# Binder design against a Planctomycetaceae TIGR03067 domain-containing protein

Target sequence: MLLAALAGLLAISWPLEATETDLTRVTGTWSIDSATVDVHRTDVLPYKNYLVRIDGNIVRIEKPDSGLPVATFGLRLRPGRKLDDPIQFDLYDADNKHVYQGIYRLNGAQLELAVAPFGKTAVDDNRPKDFRPRAGQGITLVRLHWVRG

Starting minibinder: MKSLKELLKEMKSADNEKEFRKAVKKLTKQIKKEVKEGNLKEVKKYLPAILFSLDFREIGFGSSPELEKDVEELRKLIKKYEKQ

Backbone model:
């Protein structure tokens, strides 16, 4: 019951704690370093240096110079089931009728997102499995760096 | 004829490829019309949001040749007028 039982209890409670901690860590302003999509028509999306403001349950994407908003999404973080699972998030659009399923990871001041295309319904089977580019899957991969809180 | 704002909302609300393509074609036509009428400054206000929604939402409808053609026509038009 010693360390093994404590590790088991920590593993059970870790997803809830990680979700709150991760929301705090992602809240703030990020700058896009690169954005790509895994469909053949456009390999690189022209959003380098766009700002991504994450504020509680909202994500705003803004042009870097003018601050002109170009998109707003609802945000919900979802804990992974295991400690090494990618942390999940969902973006909500169109009055919450459309859901984009994603995963993210933090590496110091760097944030990586993998976002699936939206489904016709909010079905959980579209979620990206990793951050590897794979042609034909329509996954959007975004790398960002921290700007400020 | 609907405004660019209304047509952008139509594209963002599309639930299937047919609706999305219809909105994309309407946006292409309306942008051309507004520019021909001398309204480039007003058109330019909407182009960043139209382009973002176009790029982000097209992915969800697959890659049919007809969709790709309609999307690329609008994308080229947006890029042309952003630079003017």
């Amino acid at each position: 019951m010693l360390l093994a039982a404590l590790a088991g209890l920590l593993a059970i409670s870790w997803p809830l704690e990680a979700t709150e901690t991760d929301l705090t860590r992602v809240t703030g302003t990020w700058s896009i370093d690169s954005a790509t999509v895994d469909v053949h028509r456009t390999d690189v999306l022209p959003y380098k240096n766009y700002l991504v403001r994450i504020d509680g349950n909202i994500v705003r994407i803004e042009k870097p110079d003018s601050g002109l908003p170009v998109a707003t999404f609802g945000l919900r973080l979802r804990p992974g089931r295991k400690l090494d699972d990618p942390i999940q998030f969902d973006l909500y659009d169109a009055d919450n009728k459309h859901v984009y399923q994603g995963i993210y990871r933090l590496n110091g001041a760097q944030l990586e997102l993998a976002v699936a295309p939206f489904g016709k319904t909010a079905v959980d089977d579209n979620r990206p499995k990793d951050f590897r580019p794979r042609a034909g899957q329509g996954i959007t991969l975004v790398r960002l760096h921290w700007v400020r809180g | 004829m609907k405004s660019l704002k209304e047509l952008l909302k139509e594209m963002k609300s599309a639930d299937n490829e047919k609706e999305f393509r219809k909105a994309v074609k309407k946006l292409t036509k309306q942008i051309k019309k507004e520019v021909k009428e001398g309204n480039l400054k007003e058109v330019k206000k909407y182009l960043p949001a139209i382009l973002f929604s176009l790029d982000f939402r097209e992915i969800g409808f697959g890659s049919s040749p007809e969709l790709e053609k309609d999307v690329e026509e609008l994308r080229k038009l947006i890029k042309k007028y952003e630079k003017q």

All structures and binding changes described here are computed predictions, and none has been confirmed by measurement.

## 1. G60W

If you make G60W in the starting binder, predicted binding stays about the same. Binder G60, in helix 3, only grazes target P117 and F118, whereas tryptophan packs against both, plus Y100 and A116. Neighboring binder I59 loses its contact with P117, which may offset the gain. The change is not kept.

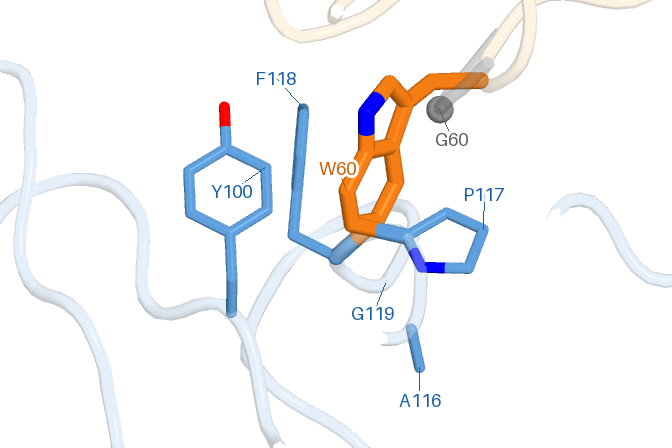
G60W near target Y100, A116, P117 and F118, with the old side chain gray, the new one orange and target residues blue. These views use one predicted model apiece and draw its polar contacts as dashes; the text goes by what most predictions agree on, which may be fewer bonds.

## 2. F52V and E68R

In silico, F52V with E68R should sharply lower affinity. The variant has no reliable bound model. Binder F52, in helix 3, normally fills a hydrophobic patch of target Y47, I61, V70, A71 and F73, while E68, in helix 4, has no stable contact. Valine is probably too small for that patch, though the charge reversal could also contribute. Both changes are dropped.

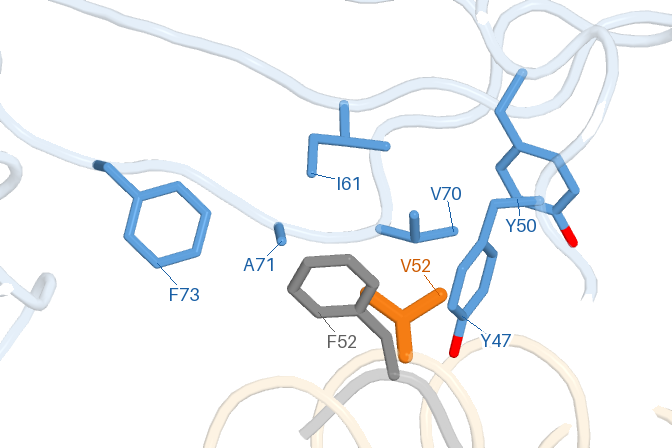
F52V beside target Y47, I61, V70, A71 and F73.

## 3. D15E and F52Y

What D15E with F52Y does to predicted binding is reduce it greatly. No convincing complex emerges. Glutamate lengthens a binder loop residue that hydrogen-bonds to target H98, and tyrosine brings a hydroxyl to the hydrophobic patch around binder F52. Either could be disruptive, and the starting design stays ahead.

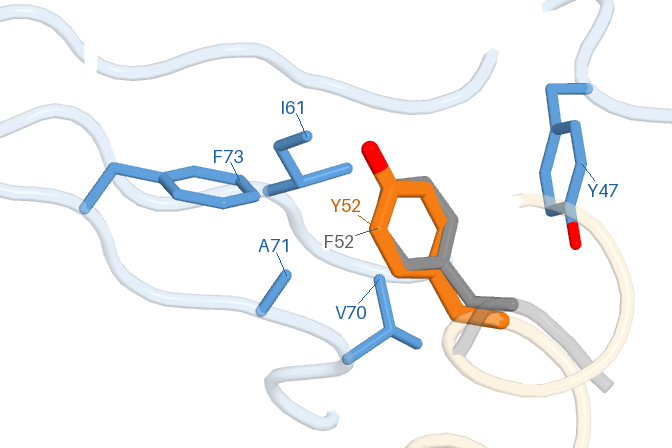
F52Y among target Y47, I61, V70, A71 and F73.

## 4. S13R and S63K

Should S13R and S63K be made, recognition of the target is expected to improve. Binder S13, in helix 1, only brushes target H98, but arginine reaches a salt bridge with D95, despite the like charge of nearby K97. In a binder loop, S63 has no steady partner, while lysine packs against target H40.

Both longer side chains reach target loops that serine leaves largely unused, so either may be helping. This becomes the best design so far.

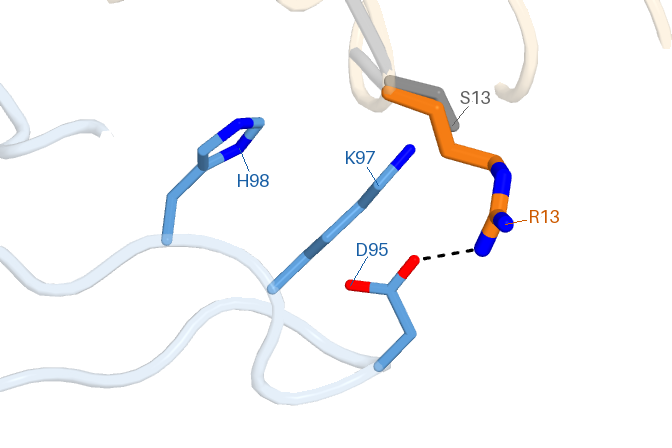
S13R near target D95, K97 and H98.

## 5. A49Y

Applied to this binder, A49Y is predicted to be highly detrimental. Alanine and tyrosine both pack on target V70 from helix 3, so the ring gains no new partner. Meanwhile, binder P48 loses target K63 and binder I59 loses target P117. The extra bulk probably disturbs how the helix sits, and alanine stays.

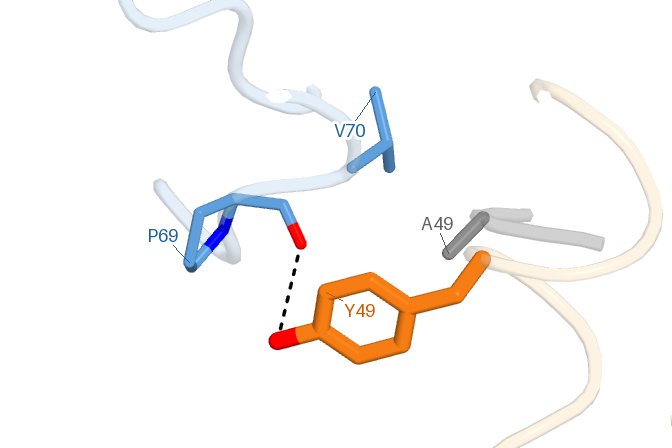
A49Y beside target P69 and V70.

## 6. A49N and I59L

Next to the best design so far, the variant with A49N and I59L is predicted to bind far worse. Its placement on the target is uncertain. Asparagine puts a larger, polar group where alanine meets target V70, and leucine reshapes a helix 3 side chain that rests on target V37, P117 and G138. Crowding at binder position 49 would fit the A49Y result, but leucine may share the blame. Neither is kept.

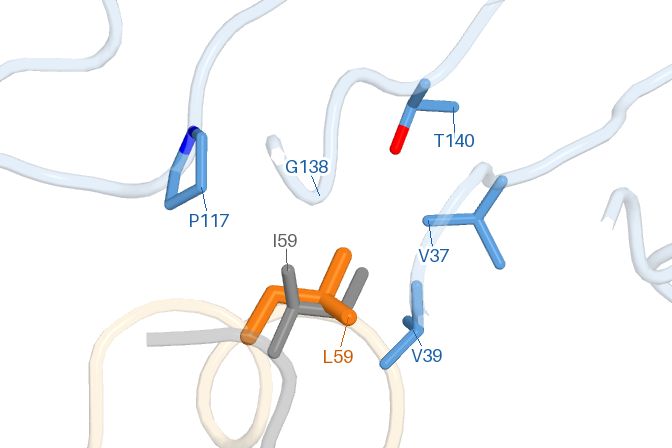
I59L near target V37, V39, P117 and G138.

## 7. D55L and F61V

If you make D55L and F61V, predicted binding drops steeply. The first removes a hydrogen bond from helix 3 to target Y47, and the second removes the binder ring that packs on target F118. Without a dependable bound structure, there is no telling what the replacements touch or which loss matters more. The pair is discarded.

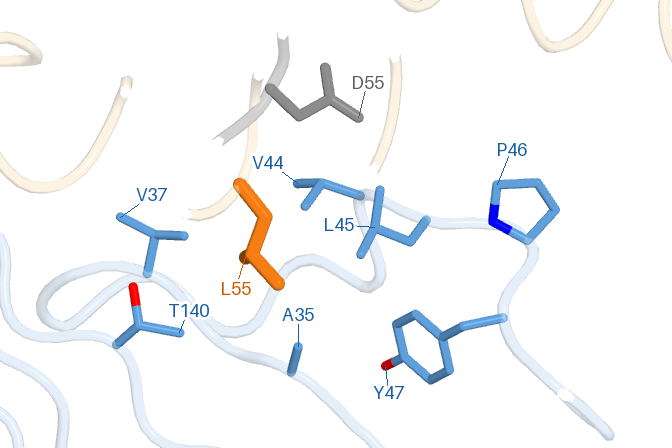
D55L near target V37, L45, P46 and Y47.

## 8. R13W

In silico, R13W should lower affinity. Tryptophan hydrogen-bonds to target D95 and packs on D95 and K97, but it gives up arginine's salt bridge. Charge pairing seems to be worth more at this loop than added packing, even with target K97 close by. Arginine is retained.

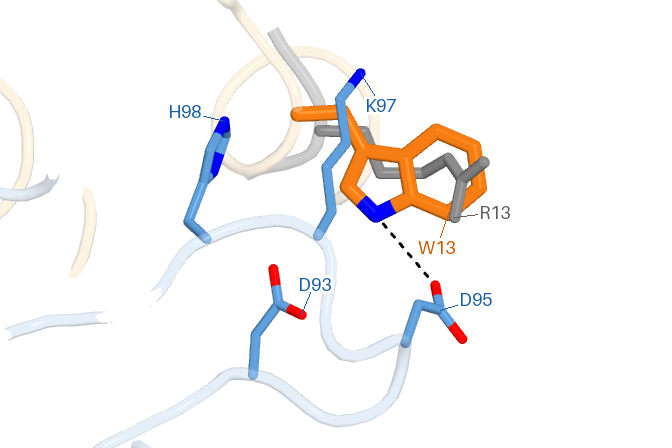
R13W beside target D93, D95, K97 and H98.

## 9. R13Y and F56A

What R13Y with F56A does to modelled binding is weaken it. Tyrosine trades the salt bridge to target D95 for packing on D93 and D95. In helix 3, binder F56 had packed against target F73 and Y100, whereas alanine only skims Y100 and F118.

Binder D15 also loses its links to target K97 and H98, and binder R57 its hydrogen bond to Y100. Both the missing charge and the missing ring are plausible causes, and neither change is carried forward.

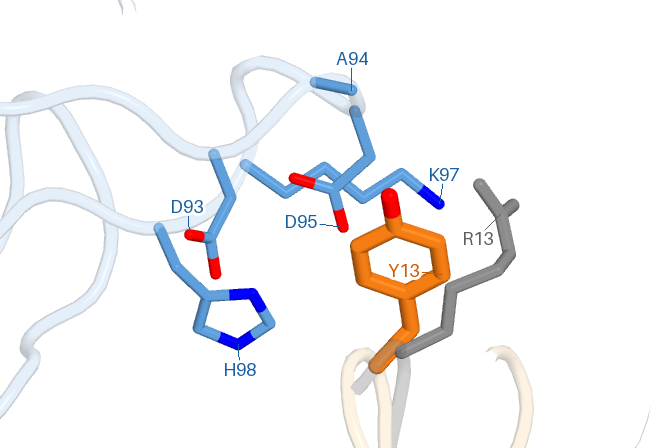
R13Y near target D93, D95, K97 and H98.

## 10. I59P

Should I59P be made, target recognition is predicted to improve. Proline keeps isoleucine's contacts with target V37 and G138 and exchanges P117 for V39. Further back along helix 3, binder P48 gains target L68, the F52 backbone hydrogen-bonds to target Y47, and binder D55 packs on target L45. A salt bridge from binder D15 to target K97 is lost.

Proline often disrupts helices, but here its backbone constraint may help seat the preceding turns. This is now the best design so far.

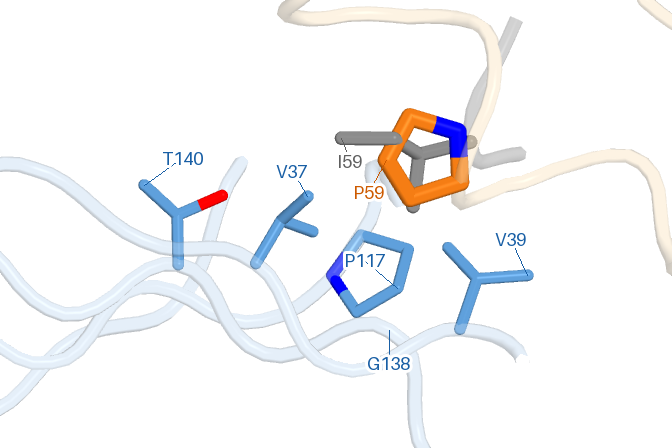
I59P beside target V37, V39, P117 and G138.

## 11. F52Y and D55I

Applied together, F52Y and D55I are predicted to be detrimental to binding. Tyrosine preserves all of phenylalanine's contacts, so the patch can evidently accommodate it. Isoleucine still packs on target L45 but loses aspartate's packing and hydrogen bond with Y47.

Elsewhere, binder L51 gains target P46 and binder P59 gains P117, while binder D15, P48 and A49 lose target H98, L68 and V70, respectively. The cost could come from the hydroxyl, the branched isoleucine or both. The pair is not kept.

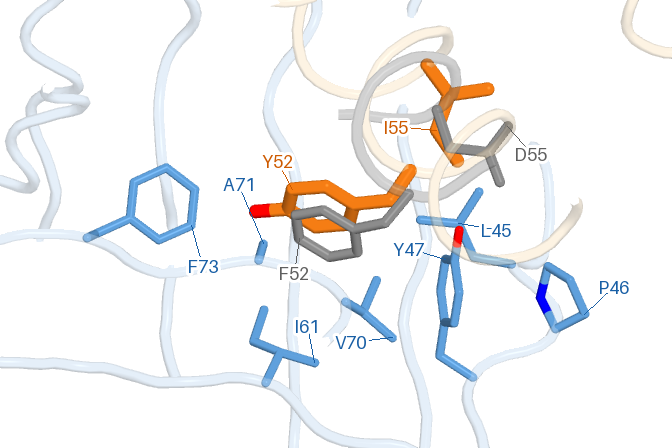
F52Y and D55I near target L45, Y47, I61, V70 and F73.

## 12. D15Y and A49W

Next to the best design so far, D15Y with A49W gives much weaker predicted binding. No trustworthy binding arrangement is found. Tyrosine replaces the aspartate that hydrogen-bonds to target H98, and tryptophan puts a very large ring where alanine meets target V70. This again suggests limited room at binder position 49, though D15Y may contribute. Both are dropped.

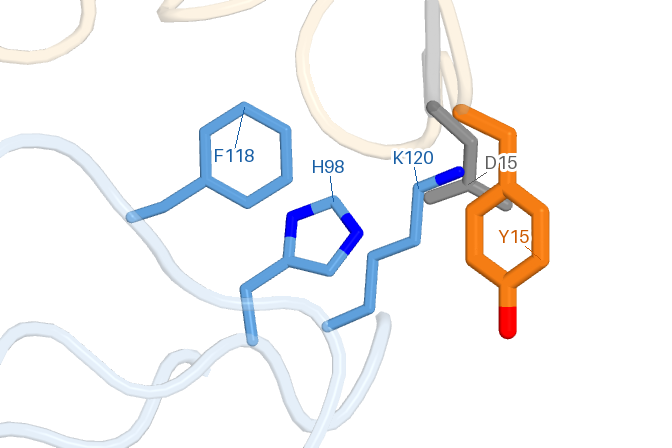
D15Y near target H98, F118 and K120, with the variant overlaid on the earlier design's pose.

## 13. K12Y

If you make K12Y, computed binding goes down sharply. Binder K12, in helix 1, forms a salt bridge with target D95 and a backbone hydrogen bond with N96. Tyrosine keeps neither and only grazes target V70, A71, D93 and H98. Hydrogen bonds from the binder L51 backbone to target Y47 and from binder R57 to target H98 also disappear. The lysine appears to anchor helix 1 to the target's acidic loop, and it stays.

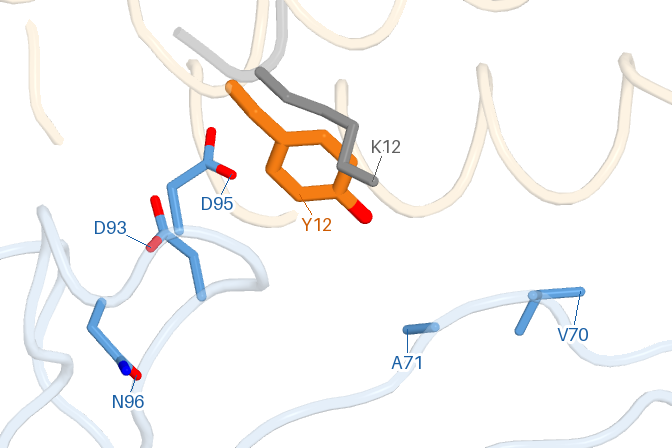
K12Y near target V70, A71, D93, D95 and N96.

## 14. V43A and K63S

In silico, V43A with K63S should reduce affinity. Binder position 43, in helix 3, has no stable target contact with either side chain. Binder K63 packs on target V39 and H40, while the restored serine hardly reaches H40. Binder R57 also loses target F118, although binder D15 regains its salt bridge with target K97.

Losing lysine's reach is the likelier cause, but V43A could affect the binder's own packing. Neither is kept.

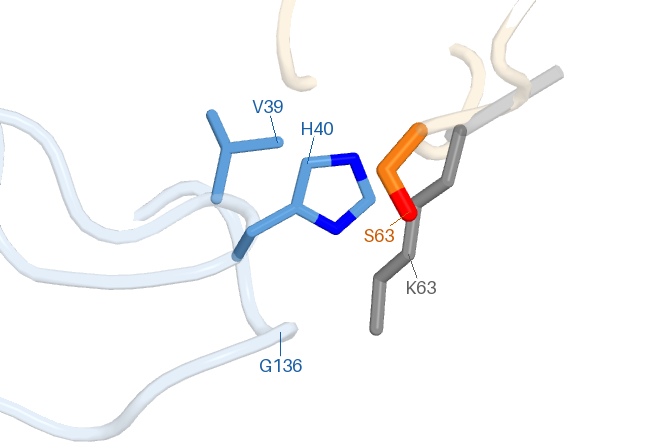
K63S beside target V39, H40 and G136.

## 15. N39K

What N39K does to predicted binding is essentially nothing. Neither asparagine nor lysine makes a lasting target contact from this part of helix 3, so the added charge has no apparent partner. The best design so far is unchanged.

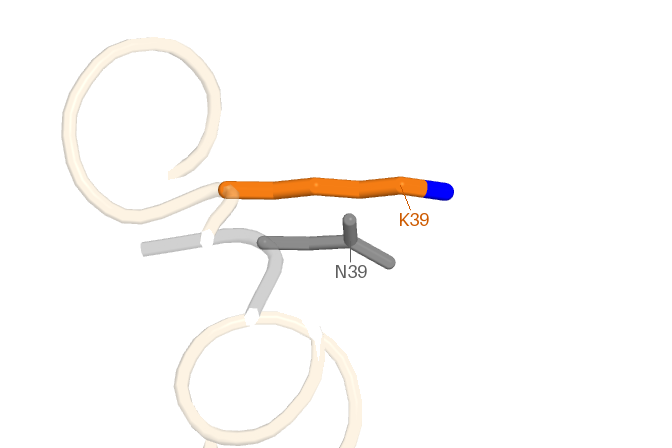
N39K, with no target residue close enough to be drawn.

## 16. K45A and P48Y

Should K45A and P48Y be made, recognition is expected to deteriorate severely. The variant does not settle into a credible complex. In helix 3, binder K45 only lightly touches target L68, whereas P48 packs on target K63 and L68. Swapping compact proline for tyrosine could alter both helix shape and fit, making it the stronger suspect, though it is not tested alone. Both changes are discarded.

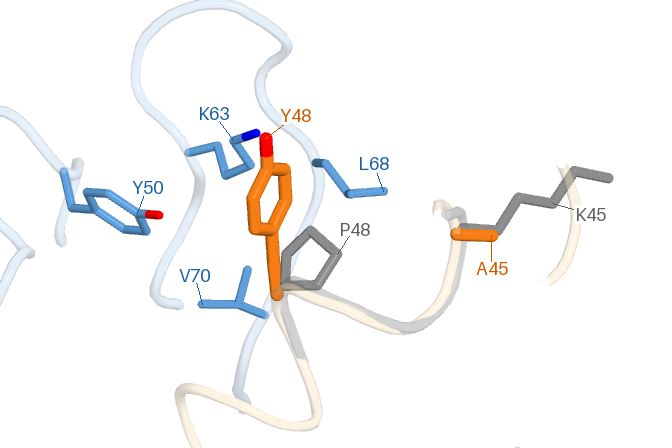
P48Y and K45A near target Y50, K63, L68 and V70, with the variant overlaid on the earlier design's pose.

## 17. D55F and R57L

Applied to this binder, D55F with R57L is predicted to be beneficial. Phenylalanine gives up aspartate's contacts with target Y47, keeps L45 and reaches V37. Leucine loses arginine's hydrogen bonds to target H98 and Y100 and only brushes N96, Y100 and F118.

Binder K12 gains a salt bridge with target D93, R13 packs on target D95, and the P48 backbone hydrogen-bonds to target Y47. Binder D15 loses target H98, and P48 loses target K63 and L68.

The ring may bridge target V37 and L45 better than leucine or isoleucine can, but every change at binder position 55 comes paired with another, so the credit cannot be assigned. Both changes are kept.

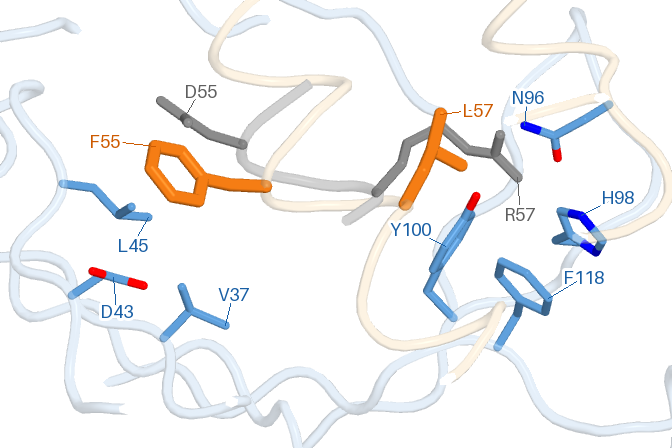
D55F and R57L near target V37, L45, H98, Y100 and F118.

## What the predictions favor

The best design overall carries S13R, D55F, R57L, I59P and S63K. It is predicted to bind far better than the starting design, with a confidently modelled interface.

Final sequence: MKSLKELLKEMKRADNEKEFRKAVKKLTKQIKKEVKEGNLKEVKKYLPAILFSLFFLEPGFGKSPELEKDVEELRKLIKKYEKQ

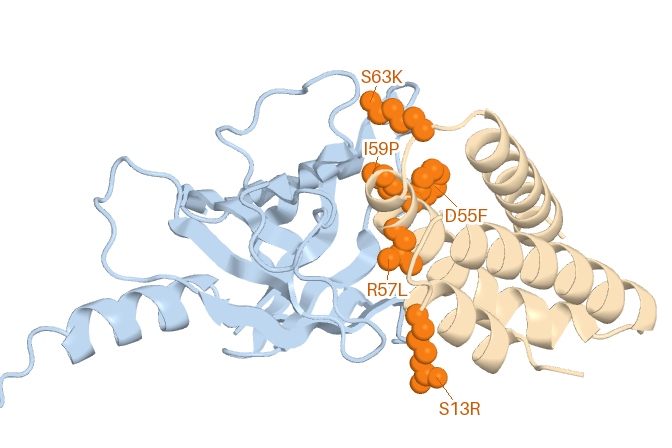
The final complex, with the target pale blue, the binder pale orange and side chains that differ from the start as orange spheres.

The predictions favor a hydrophobic face centered on binder helix 3. Binder F52 covers target Y47, I61, V70, A71 and F73, and F56 meets F73, Y100 and V115. Binder F55, introduced alongside L57, rests on target V37 and L45, while F61 meets F118. Compact side chains complete the fit, with binder A49 against target V70 and P59 against V39, P117 and G138. Binder P48 adds a backbone hydrogen bond to target Y47.

Around that face, long basic side chains are favored. Binder K12 pairs with target D93 and D95, R13 lies against D95, and K63 reaches target V39, H40 and G136.

Avoid bulk at binder position 49 and aromatic replacements at 12 or 13. Be wary of enlarging P48 or shrinking F52, F56 or F61, although that evidence comes only from paired changes. Extra contact alone, as with G60W, need not improve predicted binding.